# Designing a minibinder against a DUF4276 family protein

The target is a DUF4276 family protein from Sphingobacteriaceae.

Target sequence: MIKVGLVGEDPNDTSAIKNLLEKRYKDRVLFKPLVKGIKGHQLDSPKIKKSLPIEFEDQECKFIVYIRDLDAFKSQEDKLQAKRQWFKDLDELVNNAGILLLNIWELEALIFGDIETFNKIHSIDHKFKSDPMKVKDPKGELKRITSKSKKRFHESHCPEIFKQLDIDKIEAKCSCFKDFIVEFDEKLKN

Starting binder: QEEEDARLERFLALFETPEEKAFLRRYRARRRSARRLAASGDEEGEEELERLRDEFWRFLLENLP

This is the structural model for those sequences.
């Protein structure tokens, strides 16, 4: 059983990704959230620099998966580099063997990779044939398409939604997630 | 014991004030005892490890900028 640390902007994001990955990896990987109680803006604070090395060693993790929203598209190079630098600055405090899962725009974009499951959960019949990685404001779009449903979308639903999503469909349709999976699978072989 | 002592020295270097360092020493000692109980299959040891982790995070959140 390989122990893999999780660091994210908030418990909502970390729990959602953990629930999705467990559908494929629960028999090989034990996922360990490392930064307990940290809010998103605190990821840049001295608190994480002091806690992360201690938590990483205490939880006996082999490496860390860092989960962050880009809040932009990949073509916005300055924003991309800022998030990559954040990743590098944190991972050098442990073992430089970590992986960045950088959500294009935000976490909720992944839901568009399996819109059929989302439809069932929220009692809607939305048709989506486009590229999930090109959806601007995915959170807002999910709220818009469920606005007239009795089961409206709220971001706090993401952990439970992600537990139900088809990870194969997400990987096939969401290039940022596909890129992460390729790297993650390679890391697990070593 | 030697690995834990080396670990403690590395971790102490991350902190600046005597109060922070005293907390970390106490936390590490209590954690070491709880880990021995958990390794023997003692359910109380696992529960103590969780409590100590919560105390560690509470201390960080309350005492650092």
């Amino acid at each position: 059983m390989i122990k893999v640390g999780l660091v994210g902007e908030d418990p909502n994001d970390t729990s959602a990704i953990k629930n999705l990955l467990e559908k494929r990896y629960k028999d090989r990987v034990l996922f360990k959230p490392l930064v307990k109680g940290i809010k998103g803006h605190q990821l840049d604070s001295p608190k994480i620099k002091k806690s992360l090395p201690i938590e990483f060693e205490d939880q006996e993790c082999k490496f860390i998966v860092y989960i962050r929203d880009l809040d932009a598209f990949k073509s916005q190079e300055d924003k991309l580099q800022a998030k990559r630098q954040w990743f590098k600055d944190l991972d050098e405090l442990v073992n430089n063997a970590g992986i960045l899962l950088l959500n294009i725009w935000e976490l909720e974009a992944l839901i568009f990779g399996d819109i059929e499951t989302f439809n069932k959960i929220h009692s809607i019949d939305h048709k989506f044939k486009s590229d999930p990685m090109k959806v601007k404001d995915p959170k807002g779009e999910l709220k818009r398409i469920t606005s007239k449903s009795k089961k409206r979308f709220h971001e706090s639903h993401c952990p439970e939604i992600f537990k139900q999503l088809d990870i194969d469909k997400i990987e096939a349709k969401c290039s940022c997630f596909k890129d992460f999976i390729v790297e993650f699978d390679e890391k697990l072989k070593n | 014991q030697e690995e834990e002592d080396a670990r403690l020295e590395r971790f102490l270097a991350l902190f600046e004030t005597p109060e922070e360092k005293a907390f970390l020493r106490r936390y590490r000692a209590r954690r070491r005892s709880a880990r021995r109980l958990a390794a023997s299959g003692d359910e109380e040891g696992e529960e103590e490890l969780e409590r100590l982790r919560d105390e560690f995070w509470r201390f960080l959140l309350e005492n650092l900028p």

Every structure and binding outcome here is a computed prediction, with no experiment behind it.

## Helix 3

The first variant makes W57->Y in the binder, where the tryptophan lies against target V35, K36, I38, S51 and E55 and hydrogen bonds to E55. Under this substitution, predicted affinity for the target goes up. Tyrosine gives up S51 but keeps the rest, including the hydrogen bond, while binder L61 shifts from target G37 to I38. The smaller ring probably fits more easily. This variant becomes the template, the best design so far and the base for further substitutions.

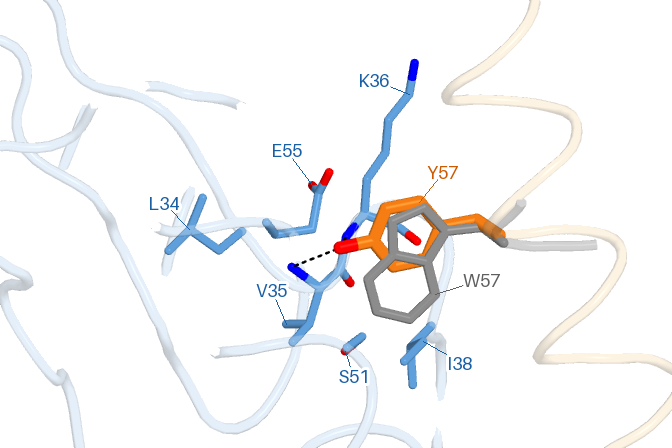
W57->Y, with the old side chain in gray, the new one in orange, and target residues including V35, K36 and E55 in blue. The close-ups each come from a single predicted structure, whose polar contacts are dashed; the text counts only contacts that most of the models share.

L61->I alters the binder leucine resting on target I38. The change sharply decreases predicted affinity, and the template stays as it is. No reliable binding arrangement emerges, so there are no new contacts to inspect. Isoleucine is just as hydrophobic but branches next to the backbone, a shape this position may not accommodate.

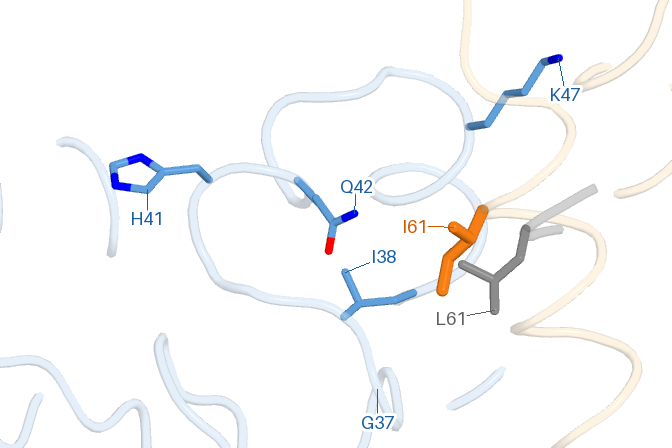
L61->I, shown with target G37, I38, H41, Q42 and K47.

R53->E reverses the charge of a binder arginine that forms a salt bridge with target E55, hydrogen bonds to the P33 backbone and touches K36 and Q59. Applied to the template, it is predicted to be highly detrimental to binding. The binder can no longer be placed with confidence. Glutamate cannot donate that hydrogen bond and would likely repel E55, so the arginine stays.

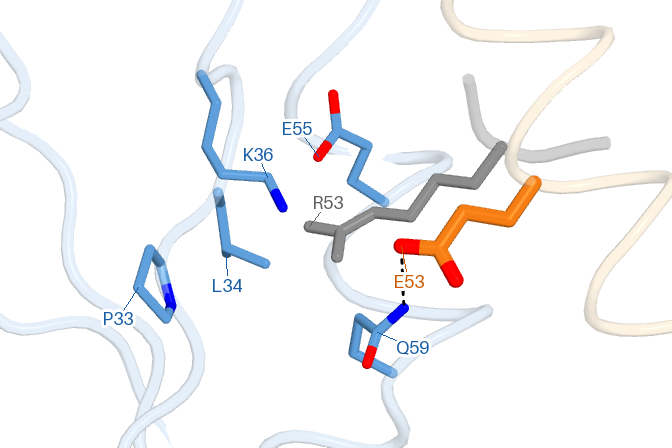
R53->E, shown with target P33, K36, E55 and Q59.

D54->Y replaces a binder aspartate that pairs with target K36. From what the model says, it likely has little effect on binding, and it is not carried forward. The tyrosine finds no lasting partner, and binder L14 loses its packing against target K50. The salt bridge seems dispensable, as ion pairs exposed to water often are.

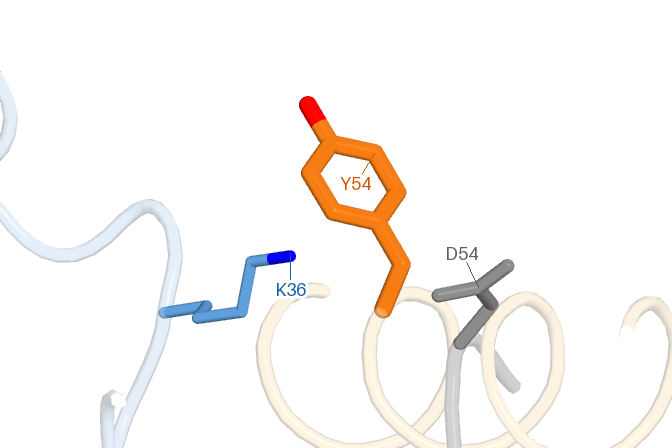
D54->Y, shown with target K36.

## The C-terminal tail and the adjoining turn

In the binder's tail, L64->I changes a leucine that leans on target K47. With this substitution, computed affinity rises, and I64 joins the template. Isoleucine reaches target P46 and K50 as well as K47, and its backbone hydrogen bonds to K47. Binder L14 also trades target K50 for P53, and binder L61 trades I38 for K47. The different branching probably seats the tail better along the proline and the hydrocarbon stems of the lysines.

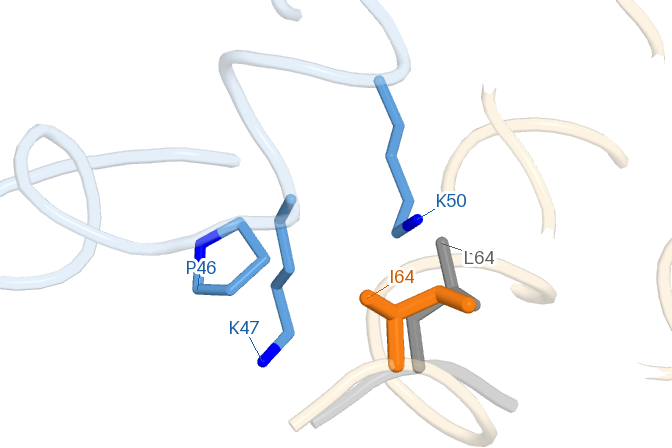
L64->I, shown with target P46, K47 and K50.

L60->I makes the same swap in helix 3, where the leucine contacts target S51. Within the binder, this change increases predicted affinity and is kept. I60 retains S51 and adds target K47, while binder L61 exchanges its packing against K47 for a backbone hydrogen bond. A snugger fit around that lysine is a plausible reason.

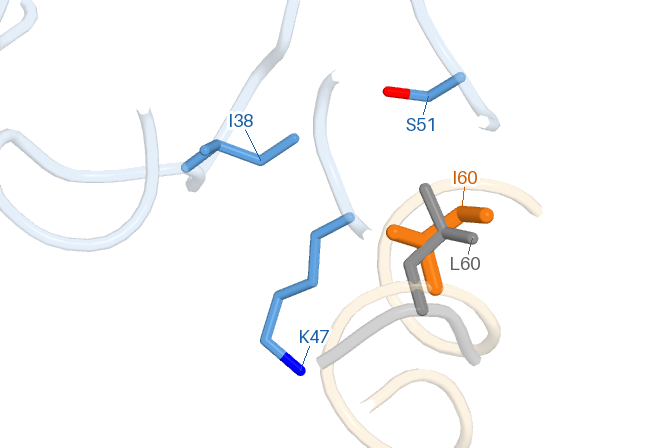
L60->I, shown with target I38, K47 and S51.

## The start of helix 2

P18->A replaces a binder proline that has no persistent contact with the target. It is predicted to be neutral for binding, and the template keeps proline. Alanine makes no stable contact either, which suggests this position lies outside the interface.

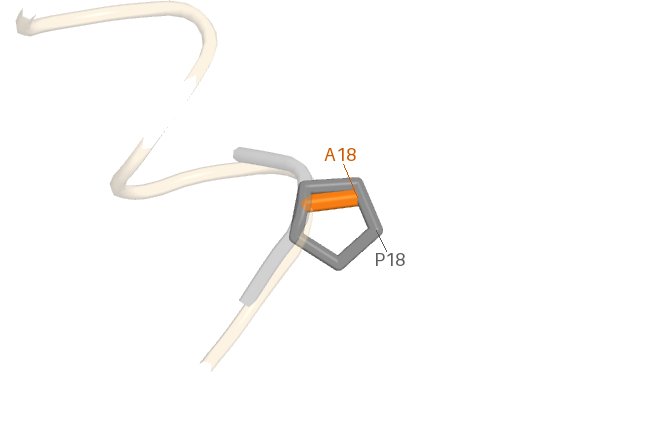
P18->A, with no target residue near enough to draw.

## The tail beside target K47

I64->L restores the binder's original leucine, replacing an isoleucine that touches target P46, K47 and K50 and makes a backbone hydrogen bond to K47. According to the model, the reversal likely diminishes binding, so I64 stays. Leucine holds K47 and K50 but loses P46 and the hydrogen bond. Isoleucine is thus favored with either leucine or isoleucine at binder position 60, probably because of its shape.

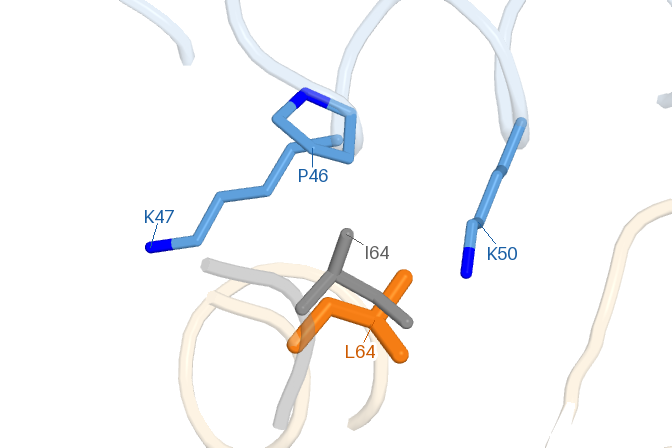
I64->L, shown with target P46, K47 and K50.

I64->D puts a negative charge where that isoleucine meets the target's proline and lysines. Predicted affinity drops steeply, and the variant is set aside. Aspartate hydrogen bonds to target S45 instead of pairing with either lysine. Contacts shift elsewhere too: binder L14 and L61 lose their backbone hydrogen bonds to target K50 and K47, and binder Y57 switches from the backbone of target V35 to that of L34. The lysines apparently serve here as a nonpolar surface, which a short, charged side chain covers poorly.

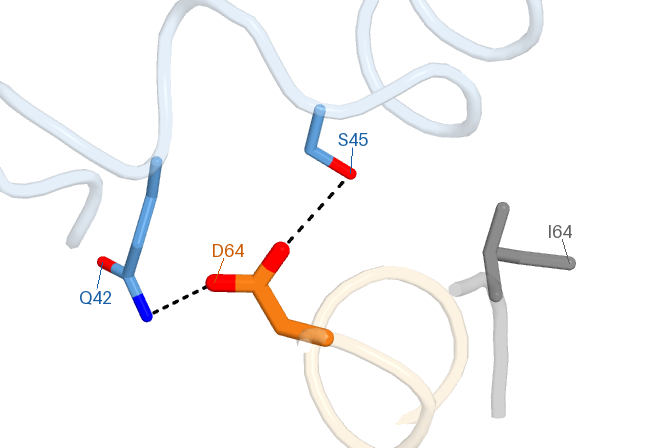
I64->D with target Q42 and S45, the old binder overlaid on the new pose.

## Helix 3 around target E55

Y57->L removes a binder tyrosine that sits against target V35, K36 and E55 and hydrogen bonds to E55 and the V35 backbone. The change increases modelled affinity, and L57 enters the template. Leucine touches the same residues without either hydrogen bond. The trend from tryptophan to tyrosine to leucine suggests that a compact nonpolar fit matters most here. Interface hydrogen bonds can add little, since their partners must first give up bonds to water.

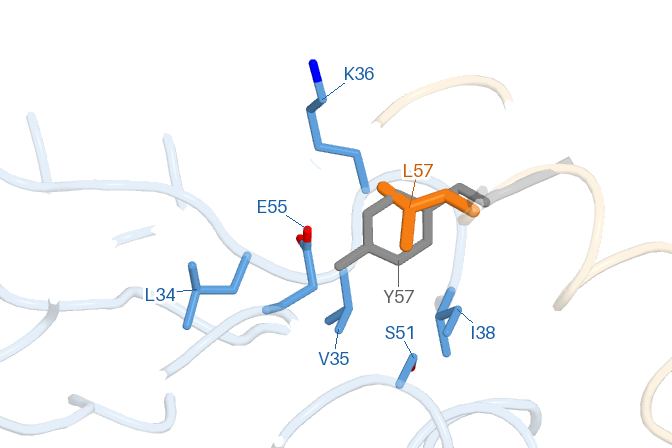
Y57->L, shown with target residues including V35, K36 and E55.

R53->K keeps the positive charge of the binder arginine that engages target E55, Q59 and the P33 backbone. It is predicted to be detrimental to binding and is not kept. Lysine only grazes those residues. Charge alone seems insufficient, probably because arginine's longer reach and broad guanidinium group let it bond to E55 and P33 together.

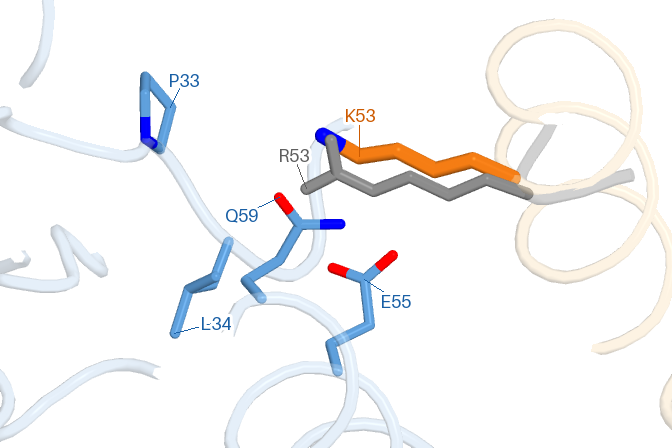
R53->K, shown with target P33, L34, E55 and Q59.

## Helix 1

F11->I replaces a binder ring that lies across target I54 and E57. From what the model says, this likely weakens binding, so F11 remains. Isoleucine reaches only I54. Binder R10 also loses its salt bridge to E57, and binder L14 loses contact with I54, so the ring may help position its neighbors as well as cover the target.

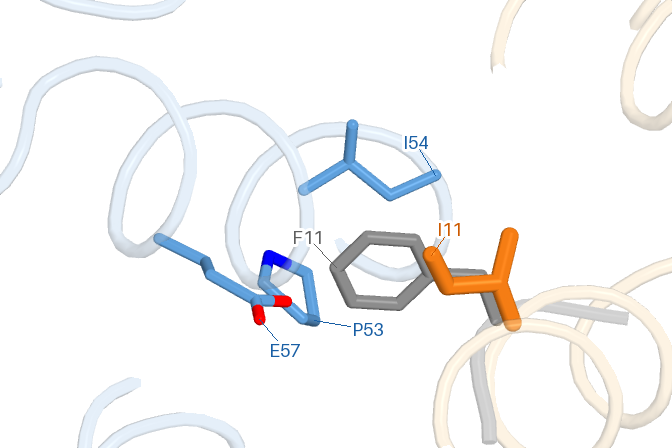
F11->I, shown with target P53, I54 and E57.

L14->Q introduces a polar side chain where the binder's leucine nestles against target P53 and I54 and makes a backbone hydrogen bond to K50. Under this substitution, expected affinity goes down, and the template is unchanged. Glutamine merely brushes K50, while binder F11 picks up P53. An amide is probably a poor match for this nonpolar patch.

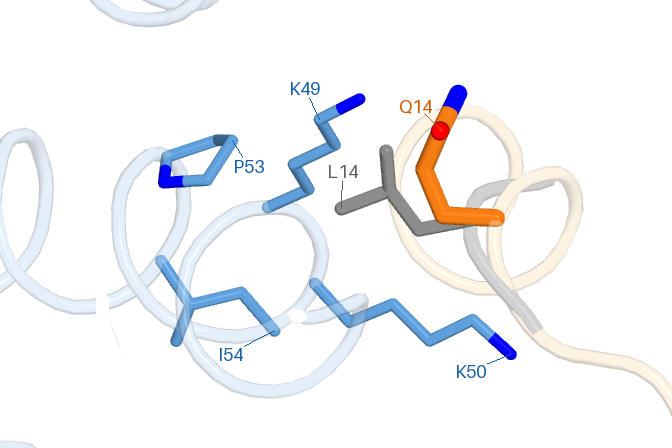
L14->Q, shown with target K49, K50, P53 and I54.

L14->A trims the same leucine, with its contacts to target K50, P53 and I54, to a methyl group. This change also decreases predicted affinity, so leucine stays. Alanine hardly reaches K50. Binder F11 gains P53 and binder E20 forms a salt bridge with K50, but these do not make up the loss. Together with the glutamine result, this suggests that position 14 needs both bulk and hydrophobicity.

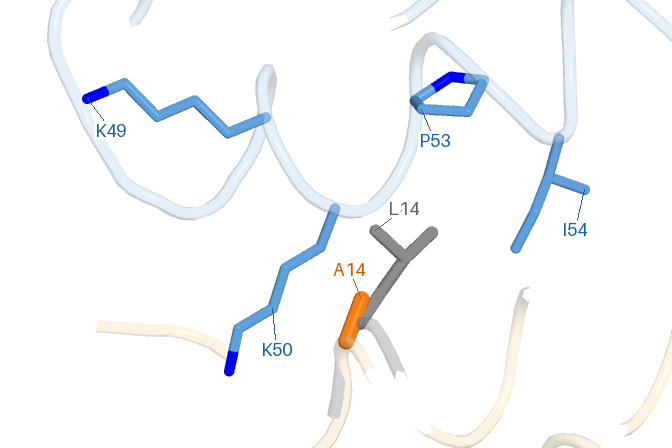
L14->A, shown with target K49, K50, P53 and I54.

## Around target K50

I64->Y places an aromatic ring in the binder's tail, where isoleucine covers target P46, K47 and K50. Applied to the template, it is predicted to harm binding and is dropped. Tyrosine keeps both lysines and the backbone hydrogen bond to K47 but, like leucine, misses P46. Binder L57 also loses target V35 and K36, and binder L61 loses its hydrogen bond to K47. The larger ring may nudge helix 3 out of place.

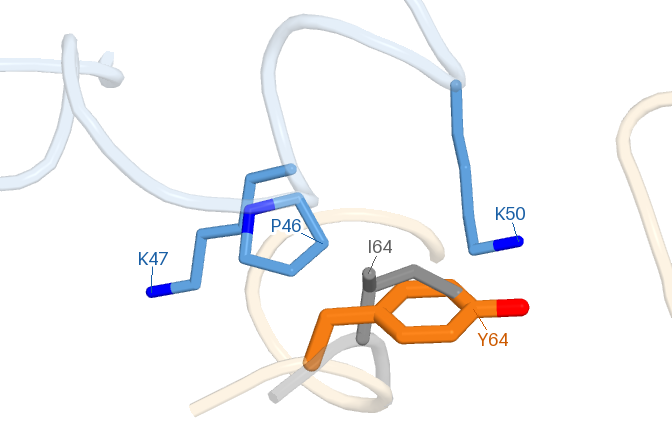
I64->Y, shown with target P46, K47 and K50.

E20->V changes a glutamate in binder helix 2 that has only a glancing contact with target K50. The model indicates that it likely diminishes binding greatly, and E20 is retained. No dependable complex is predicted, and so faint a contact does not explain the result. Valine's low helix propensity or the lost charge might disturb the binder itself, but that is a guess.

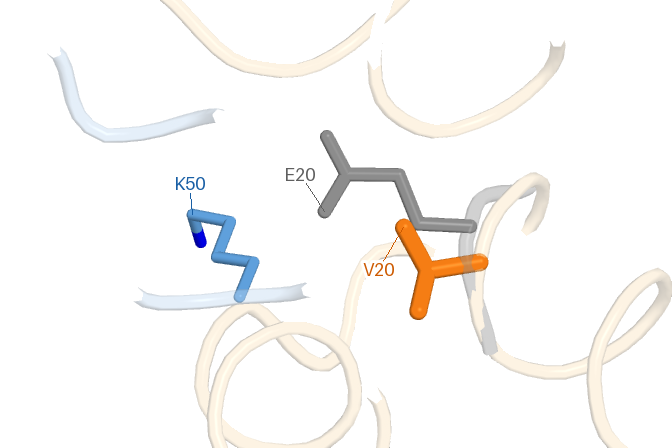
E20->V with target K50, the variant overlaid on the template's pose.

## Helix 3 beside target P33

R53->V puts a short nonpolar side chain in place of the binder arginine that links target E55 with the P33 backbone and touches Q59. Computed affinity falls sharply, and the template keeps R53. Valine makes only marginal contact with E55 and Q59. As with glutamate and lysine, the likely problem is that it cannot reproduce arginine's combination of reach, charge and hydrogen bonding.

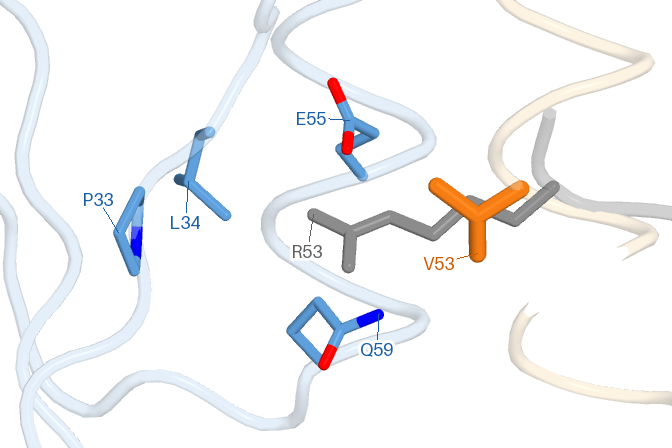
R53->V, shown with target P33, L34, E55 and Q59.

## What this target wants from a binder

The best design carries W57->L/L60->I/L64->I and is predicted to bind far better than the start, with a confidently modelled interface.

Final sequence: QEEEDARLERFLALFETPEEKAFLRRYRARRRSARRLAASGDEEGEEELERLRDEFLRFILENIP

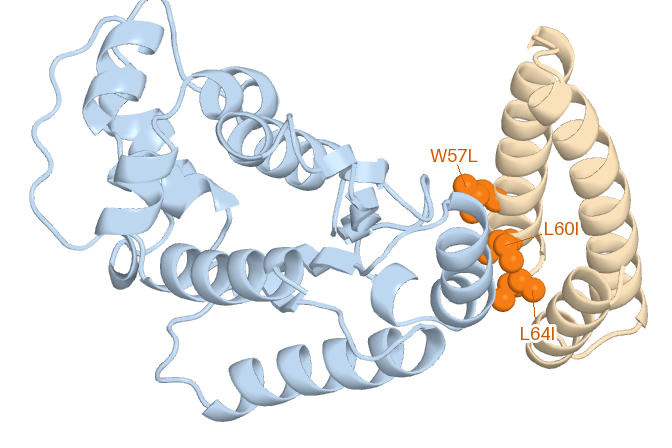
The final complex, with the target in pale blue, the binder in pale orange and the side chains that differ from the start as orange spheres.

The predictions favor precisely shaped aliphatic side chains along helix 3 and the tail. Binder L57 fits against target V35, K36 and E55, and binder L61 against G37 and I38. Binder I60 covers target K47 and S51, while binder I64 covers P46, K47 and K50. Leucine and isoleucine are not interchangeable at positions 60, 61 and 64. On helix 1, the preference is for aromatic F11 and bulky, nonpolar L14 around target I54, which binder F15 and F56 also contact.

Among polar residues, the predictions favor arginine at binder position 53, bridging target E55 and the P33 backbone. Binder R7 and R10 pair with target E57, and binder Y27, R28 and R31 engage target D58, although none of these was varied.

The substitutions to avoid, by these predictions, are those that replace R53, shrink F11, make L14 small or polar, or put valine at 20, isoleucine at 61, or aspartate or tyrosine at 64. Binder positions 18 and 54 look more forgiving, each having tolerated the one substitution tried.